# Designing a minibinder against 3-aminobutyryl-CoA ammonia-lyase

The target is 3-aminobutyryl-CoA ammonia-lyase from the Terrabacteria group, or possibly one domain of it.

Target sequence: MSETVTATLRARMTQKDAHYGGNLVDGARILQLFGDVVTEITVRMDGDEGLLSGYSEIEFKTPVYVGDYIEVSGLLVGRSRLRRVVEFTARKYIAARYEQGATRAELLGEPVVVCRAVGTAVIPRDAARRPSAGAVGTANADESRAE

The site spans several strands, neighbouring arginine-bearing loops and the target's C-terminal stretch.

The 69-residue starting minibinder: MRPEEAAAKVRRFIRRYFGDAEIKLEEIEPDDDGSIFLLFAVRHRGRRYNVSADVYPSGSMWITVYRMN

The two are predicted to dock like this:
């Protein structure tokens, strides 16, 4: 039975996550959380933390502020013998509302995408398992072999 | 096989698989066993896909097609 491979975490943005003047959160903090997500995926698939080798896409779509709550998720969207490709999404689901008061915040009716990325992790050869039925799968996958 | 040749083989597969599509090579990395990893971003009829491949010296390929969110 094939299953979608995902990982998810939630975090509240704090003052130490701010980089610029004021309360604007550094995009690097979101990428750090993406790193945690891909590591969970490779641990579950391969029993190894792997090495995030790079991103093929990164888009910061919406500013993030101290006091915002972010849900980060990853979805396996590519696979080879030694590589796992993950699509990352970060969504703000609680927004700080400084204009309404220093400590005010709002649960959003519809979460807002703040960042999307695609990254690749590399697995050591001796940890990588040969693909077989049931170990890795997703409803959005379509695998084929060509000669 | 040279990386350029491997990319051409996978691009031909993508054209046969999707037909008219926008194809962008995102990654190309040789491995120490002579195989080559390739990652393509594909847009077809408004939908986004990743095509990942291992191409071996023999010319054999393992290709996966994933639909993106």
């Amino acid at each position: 039975m094939s299953e979608t491979v995902t990982a998810t975490l939630r975090a509240r943005m704090t003052q130490k996550d701010a980089h610029y003047g004021g309360n604007l959160v550094d995009g690097a903090r979101i990428l750090q959380l993406f790193g945690d997500v891909v590591t969970e995926i490779t641990v579950r698939m391969d029993g190894d933390e792997g090495l995030l080798s790079g991103y093929s896409e990164i888009e910061f779509k919406t500013p993030v502020y101290v006091g915002d709550y972010i849900e980060v998720s990853g979805l396996l969207v590519g696979r080879s013998r030694l590589r796992r490709v993950v699509e990352f999404t970060a969504r703000k689901y609680i927004a700080a509302r400084y204009e309404q008061g220093a400590t005010r915040a709002e649960l959003l009716g519809e979460p807002v995408v703040v960042c999307r990325a695609v990254g690749t992790a590399v697995i050591p050869r001796d940890a990588a398992r040969r693909p077989s039925a049931g170990a890795v799968g997703t409803a959005n996958a379509d695998e084929s072999r060509a000669e | 096989m040279r990386p350029e040749e491997a990319a051409a083989k996978v691009r031909r597969f993508i054209r046969r698989y999707f037909g008219d599509a926008e194809i962008k090579l995102e990654e190309i990395e040789p491995d120490d066993d002579g195989s080559i990893f390739l990652l393509f971003a594909v847009r077809h009829r408004g939908r986004r896909y990743n095509v990942s491949a291992d191409v071996y010296p023999s010319g054999s390929m393992w290709i996966t097609v994933y639909r993106m969110n």

All structures and outcomes here are computed predictions, plausible but untested by experiment. Each mutant is made from the best design so far, called the template, and compared with it. Residues are the binder's unless marked as the target's.

## Mutant 1

Problem: Does W to E at position 62 make a better binder?

Solution: Yes, it is predicted to bind better and becomes the template. W62, on strand 4, only grazes target S144. The glutamate finds no lasting partner, and D54 loses contact with target S80, so the contacts do not explain the gain.

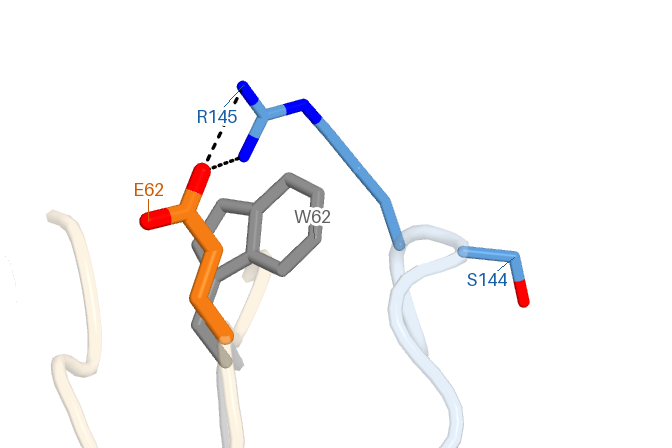
W to E at position 62, with the old side chain gray, the new one orange, and target S144 and R145 blue. Throughout, dashed lines are the polar contacts of just the one model drawn; a bond that most other predictions lack is treated as absent in the text.

## Mutant 2

Problem: Would I regret ordering N to Q at position 69?

Solution: Not really; predicted binding is about the same, and the template stays. This terminal residue keeps its backbone hydrogen bond to target E87. The longer glutamine also reaches target L75, without evident benefit.

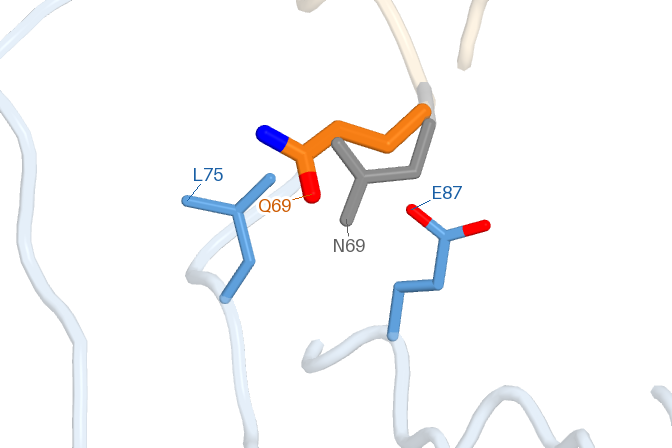
N to Q at position 69, with target L75 and E87.

## Mutant 3

Problem: How does I to M at position 63, with N to Q at 69, compare with the template?

Solution: Modelled affinity closely matches the template's, so neither is kept. I63 brushes target A141, whereas M63 forms a backbone hydrogen bond with target S144, as paired strands do. Q69 again rests against target L75.

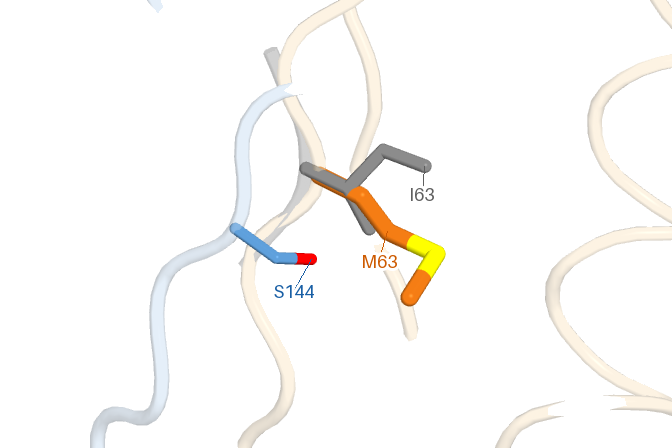
I to M at position 63, with target S144.

## Mutant 4

Problem: Do S to A at position 35, S to M at 60 and I to M at 63 improve the binder?

Solution: No, it is predicted to be poorer. A35 gives up serine's hydrogen bond to target R81, and neither methionine holds a contact. The binder shifts, gaining contacts with target V77 and R81 elsewhere, but its terminal residues release target E87 and E26 leaves target S56. No single substitution can be blamed.

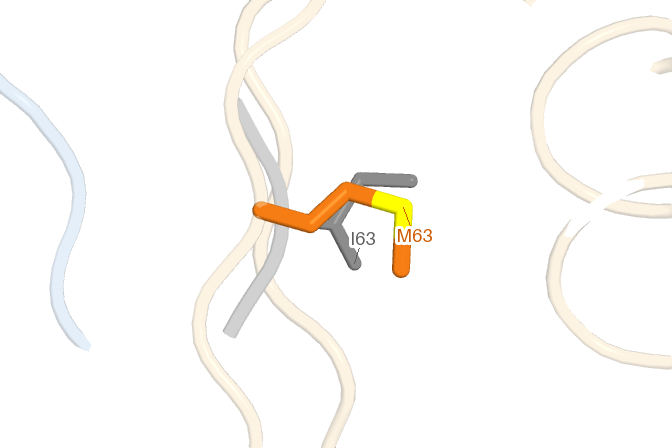
I to M at position 63, with no target residue near enough to draw.

## Mutant 5

Problem: Would I regret ordering Y to N at position 17, N to L at 50 and M to F at 61?

Solution: Probably; expected binding is far worse, with no reliable placement on the target. In the template, Y17 has no stable partner, N50 lies against target V77 and M61 skims target A146. Leucine or phenylalanine may fit poorly there, but the effects cannot be separated.

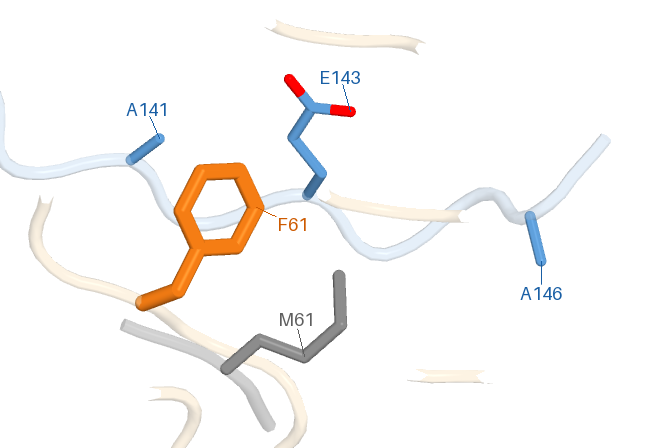
M to F at position 61, with target A141, E143 and A146.

## Mutant 6

Problem: How does combining S to A at position 35, I to M at 63 and N to Q at 69 compare with the template?

Solution: It outperforms the template in predicted affinity, and all three carry forward. A35 loses the hydrogen bond to target R81, M63 pairs with the backbone of target S144, and Q69 meets target L75. Elsewhere, F13 gains contact with target A146, Y17 with target D142, and D54 with target R81. Only A35 distinguishes this from mutant 3, so alanine appears to help in this combination, perhaps by letting the arginine settle differently.

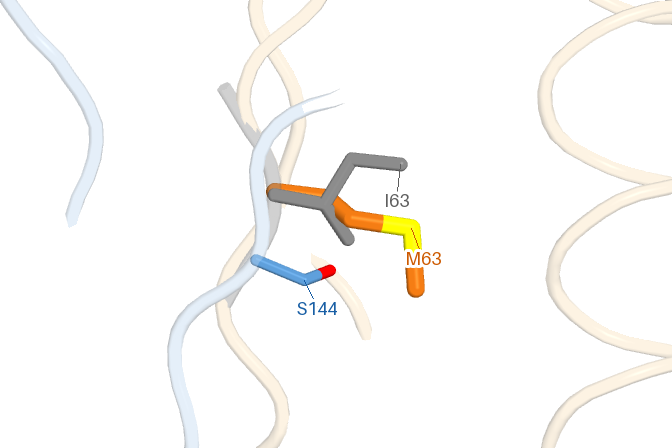
I to M at position 63, with target S144.

## Mutant 7

Problem: Is the binder better with D to E at position 31, N to W at 50 and M to W at 61?

Solution: No, predicted binding is far poorer, and no convincing complex emerges. In the template, D31 forms salt bridges with target R81 and R83, N50 sits near target V77, V85 and V118, and M61 pairs with the backbone of target A146. Larger side chains may crowd any of these spots.

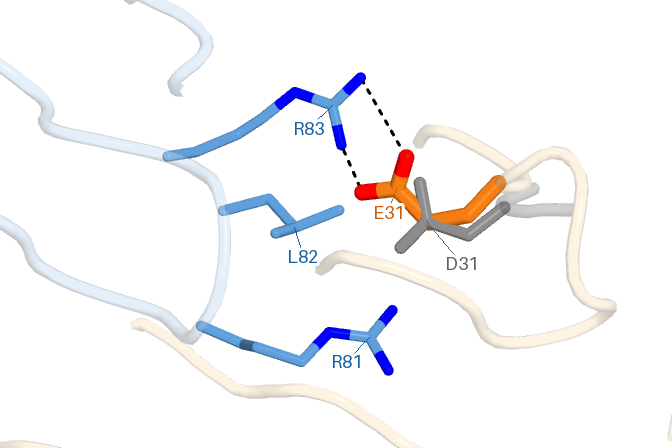
D to E at position 31, with target R81, L82 and R83.

## Mutant 8

Problem: Would I regret ordering E to Q at position 29 with S to M at 60?

Solution: Probably; computed binding gets worse. Either residue at 29 only brushes target R83, while position 60 trades target E147 for R145. The lost negative charge or the added bulk could be responsible.

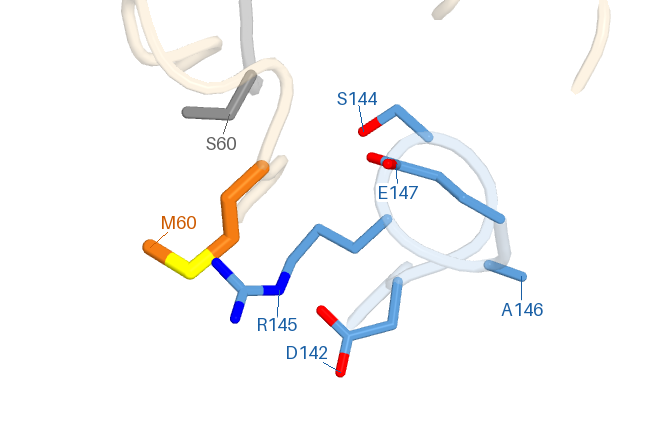
S to M at position 60, with target D142 and S144 through E147.

## Mutant 9

Problem: How does combining E to D at position 27, F to L at 37 and T to S at 64 compare with the template?

Solution: Predicted affinity falls far short, with no dependable binding arrangement. In the template, E27 hydrogen-bonds to target T120, F37 lies against target S80 and R83, and T64 bonds to the backbone of target R79. All three side chains shrink, which may loosen the fit.

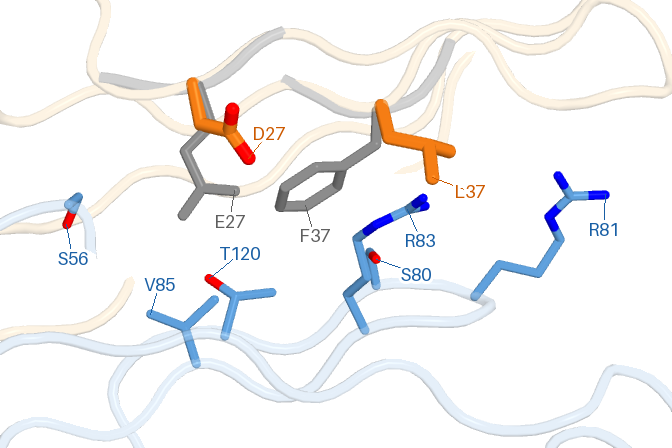
F to L at position 37 and E to D at 27, overlaid on the template's pose, with target residues including S80, R83 and T120.

## Mutant 10

Problem: Does S to M at position 60 alone make a better binder?

Solution: No, it is predicted to be far poorer, and its placement becomes uncertain. S60 sits against target E147, where this template seems to tolerate methionine badly. The contacts do not explain why mutant 8 suffers less.

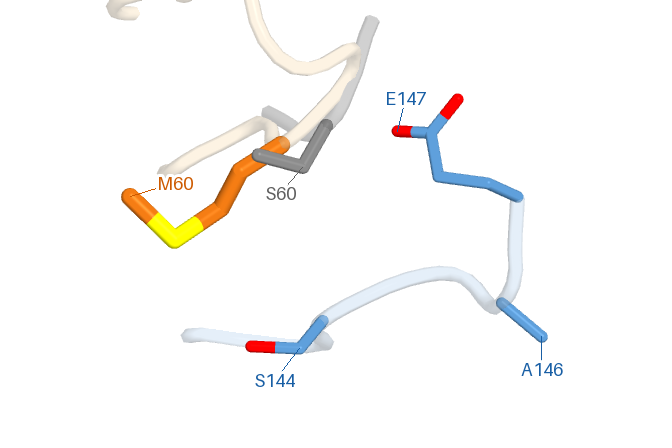
S to M at position 60, with target S144, A146 and E147.

## Mutant 11

Problem: Would I regret ordering K to R at position 9, A to S at 35 and Y to F at 66?

Solution: Probably; modelled binding is far worse, without a trustworthy complex. K9 and A35 make only light contacts, whereas Y66 nestles between target L76 through R79 and the target's C-terminal stretch. Its hydroxyl may matter, but that loss is not tested alone.

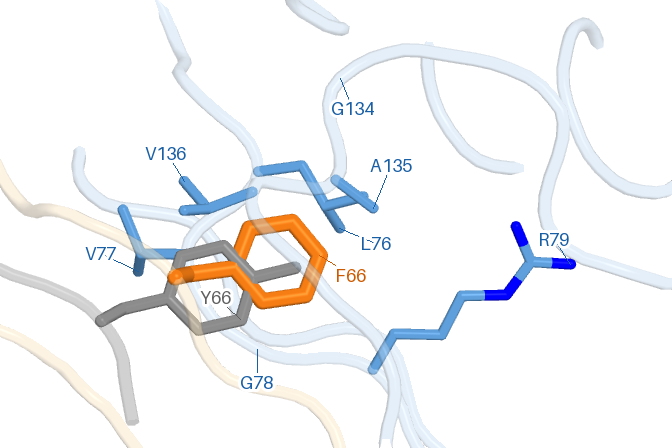
Y to F at position 66, with target L76 through R79 and G134 through V136.

## Mutant 12

Problem: How does A to S at position 35, with S to E at 52, compare with the template?

Solution: It falls far short in expected affinity and cannot be placed reliably. S52, on strand 3, hydrogen-bonds to the backbone of target R79, where a long, charged glutamate may lack room. Restoring serine beside target R81 may also contribute.

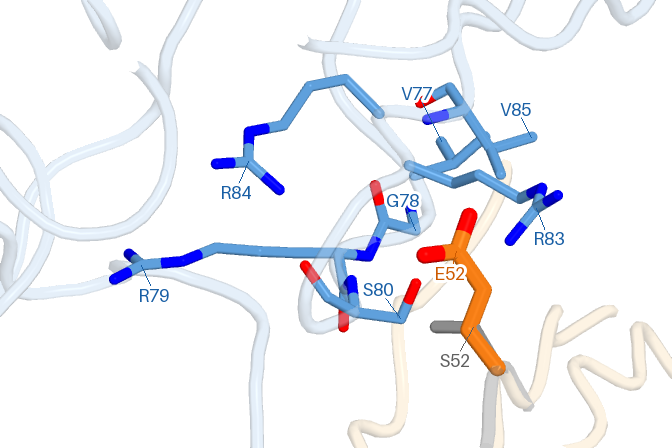
S to E at position 52, overlaid on the template's pose, with target V77 through S80 and R83 through V85.

## Mutant 13

Problem: Is the binder better with E to D at position 26, E to H at 27 and E to Q at 29?

Solution: Yes, it is predicted to bind better and becomes the template. D26 still touches target S56 near the like-charged target E57, H27 loses the hydrogen bond to target T120, and Q29 still grazes target R83. The binder shifts: N50 gains a bond to the backbone of target V77, while S52 loses its bond to target R79. Less negative charge on strand 1 may help, though no substitution is isolated.

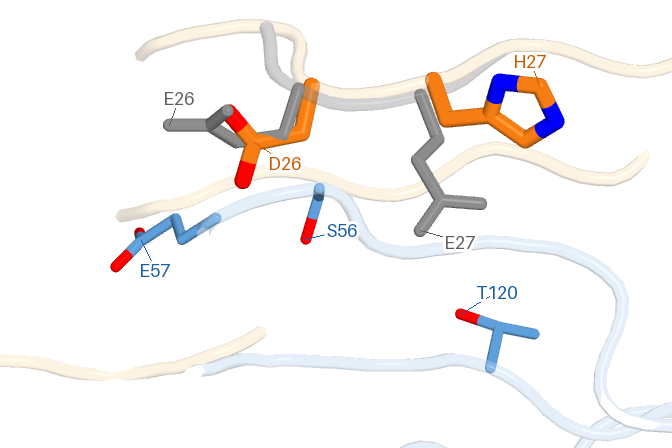
E to D at position 26 and E to H at 27, with target S56, E57 and T120.

## Mutant 14

Problem: Would I regret ordering E to M at position 62?

Solution: Probably; predicted binding is far worse, with no credible bound position. In this template, E62 forms a salt bridge with target R130, which neutral methionine cannot make. Since glutamate also beats tryptophan, charge likely matters here.

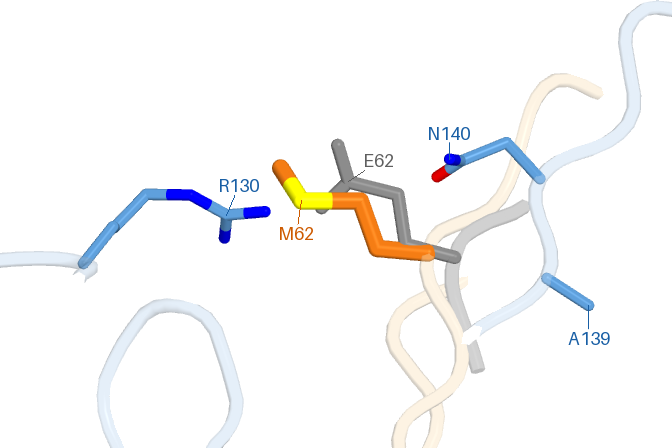
E to M at position 62, overlaid on the template's pose, with target R130, A139 and N140.

## Mutant 15

Problem: How does A to S at position 41, with S to A at 52, compare with the template?

Solution: It outperforms the template in computed affinity, and both are kept. Neither residue at 41 steadily touches the target. S52 has only glancing contacts by now, whereas A52 settles against target G78, suggesting that a methyl group fits better than an unpaired hydroxyl. The binder also shifts, leaving target S56 and regaining hydrogen bonds to target D142 and A146. Either substitution could contribute.

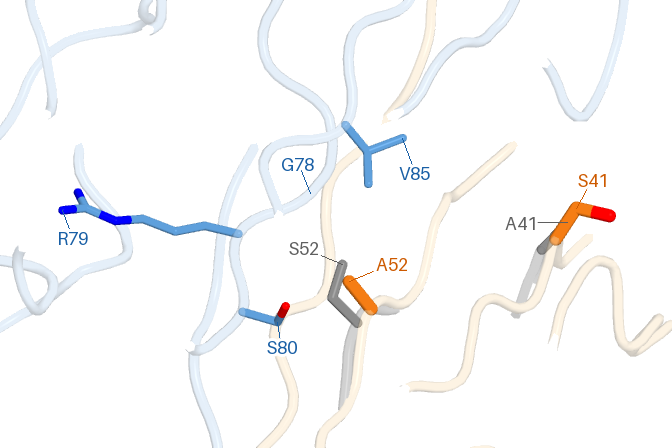
S to A at position 52 and A to S at 41, with target G78, R79, S80 and V85.

## Mutant 16

Problem: Does S to M at position 60 improve this template?

Solution: No, predicted binding is on par, and serine stays. Methionine exchanges packing against target E147 for light touches along target R145 through E147, and M63 loses its packing against target S144. The earlier penalty apparently depends on the surrounding design.

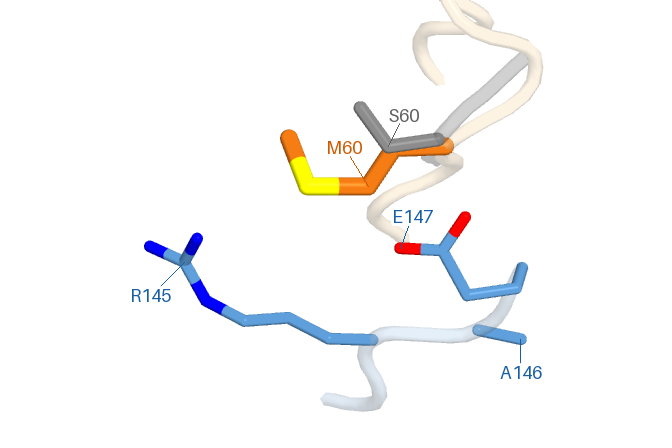
S to M at position 60, with target R145, A146 and E147.

## What the target wants

Mutant 15 is the best design overall, with a confidently modelled interface and far better predicted binding than the start.

Final sequence: MRPEEAAAKVRRFIRRYFGDAEIKLDHIQPDDDGAIFLLFSVRHRGRRYNVAADVYPSGSMEMTVYRMQ

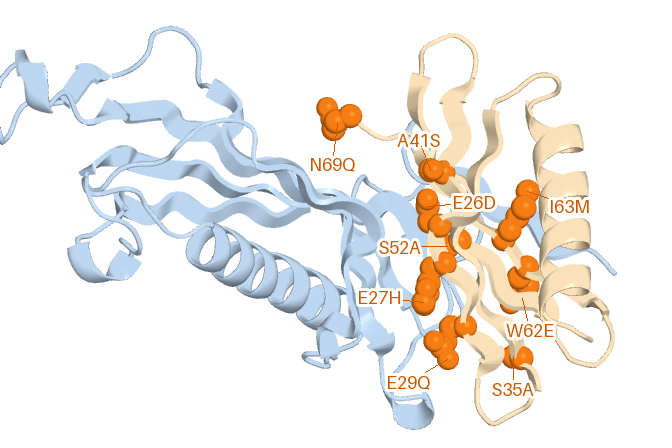
The final complex, with the target pale blue, the binder pale orange and side chains that differ from the start as orange spheres.

The predictions favor acidic side chains facing the target's arginines: D31, D32 and D33 near target R81, R83 and R125, and E62 against target R130 and R145. R48 supplies the opposite charge for target E57 and E87.

They also favor backbone pairing of M61, M63, V65 and R67 with the target's C-terminal strand. Aromatic F37 and Y66 and hydrophobic L39 provide packing, while polar N50, D54 and T64 bond to the backbone of target V77, R81 and R79, respectively. Alanines at 35 and 52 and a less acidic strand 1 do well in the combinations tried.

The predictions disfavor large hydrophobic residues at 62, and methionine at 60 is neutral at best. More tentatively, since these come only with other substitutions, they argue against large hydrophobic residues at 50, glutamate at 52 and trimming F37, T64 or Y66.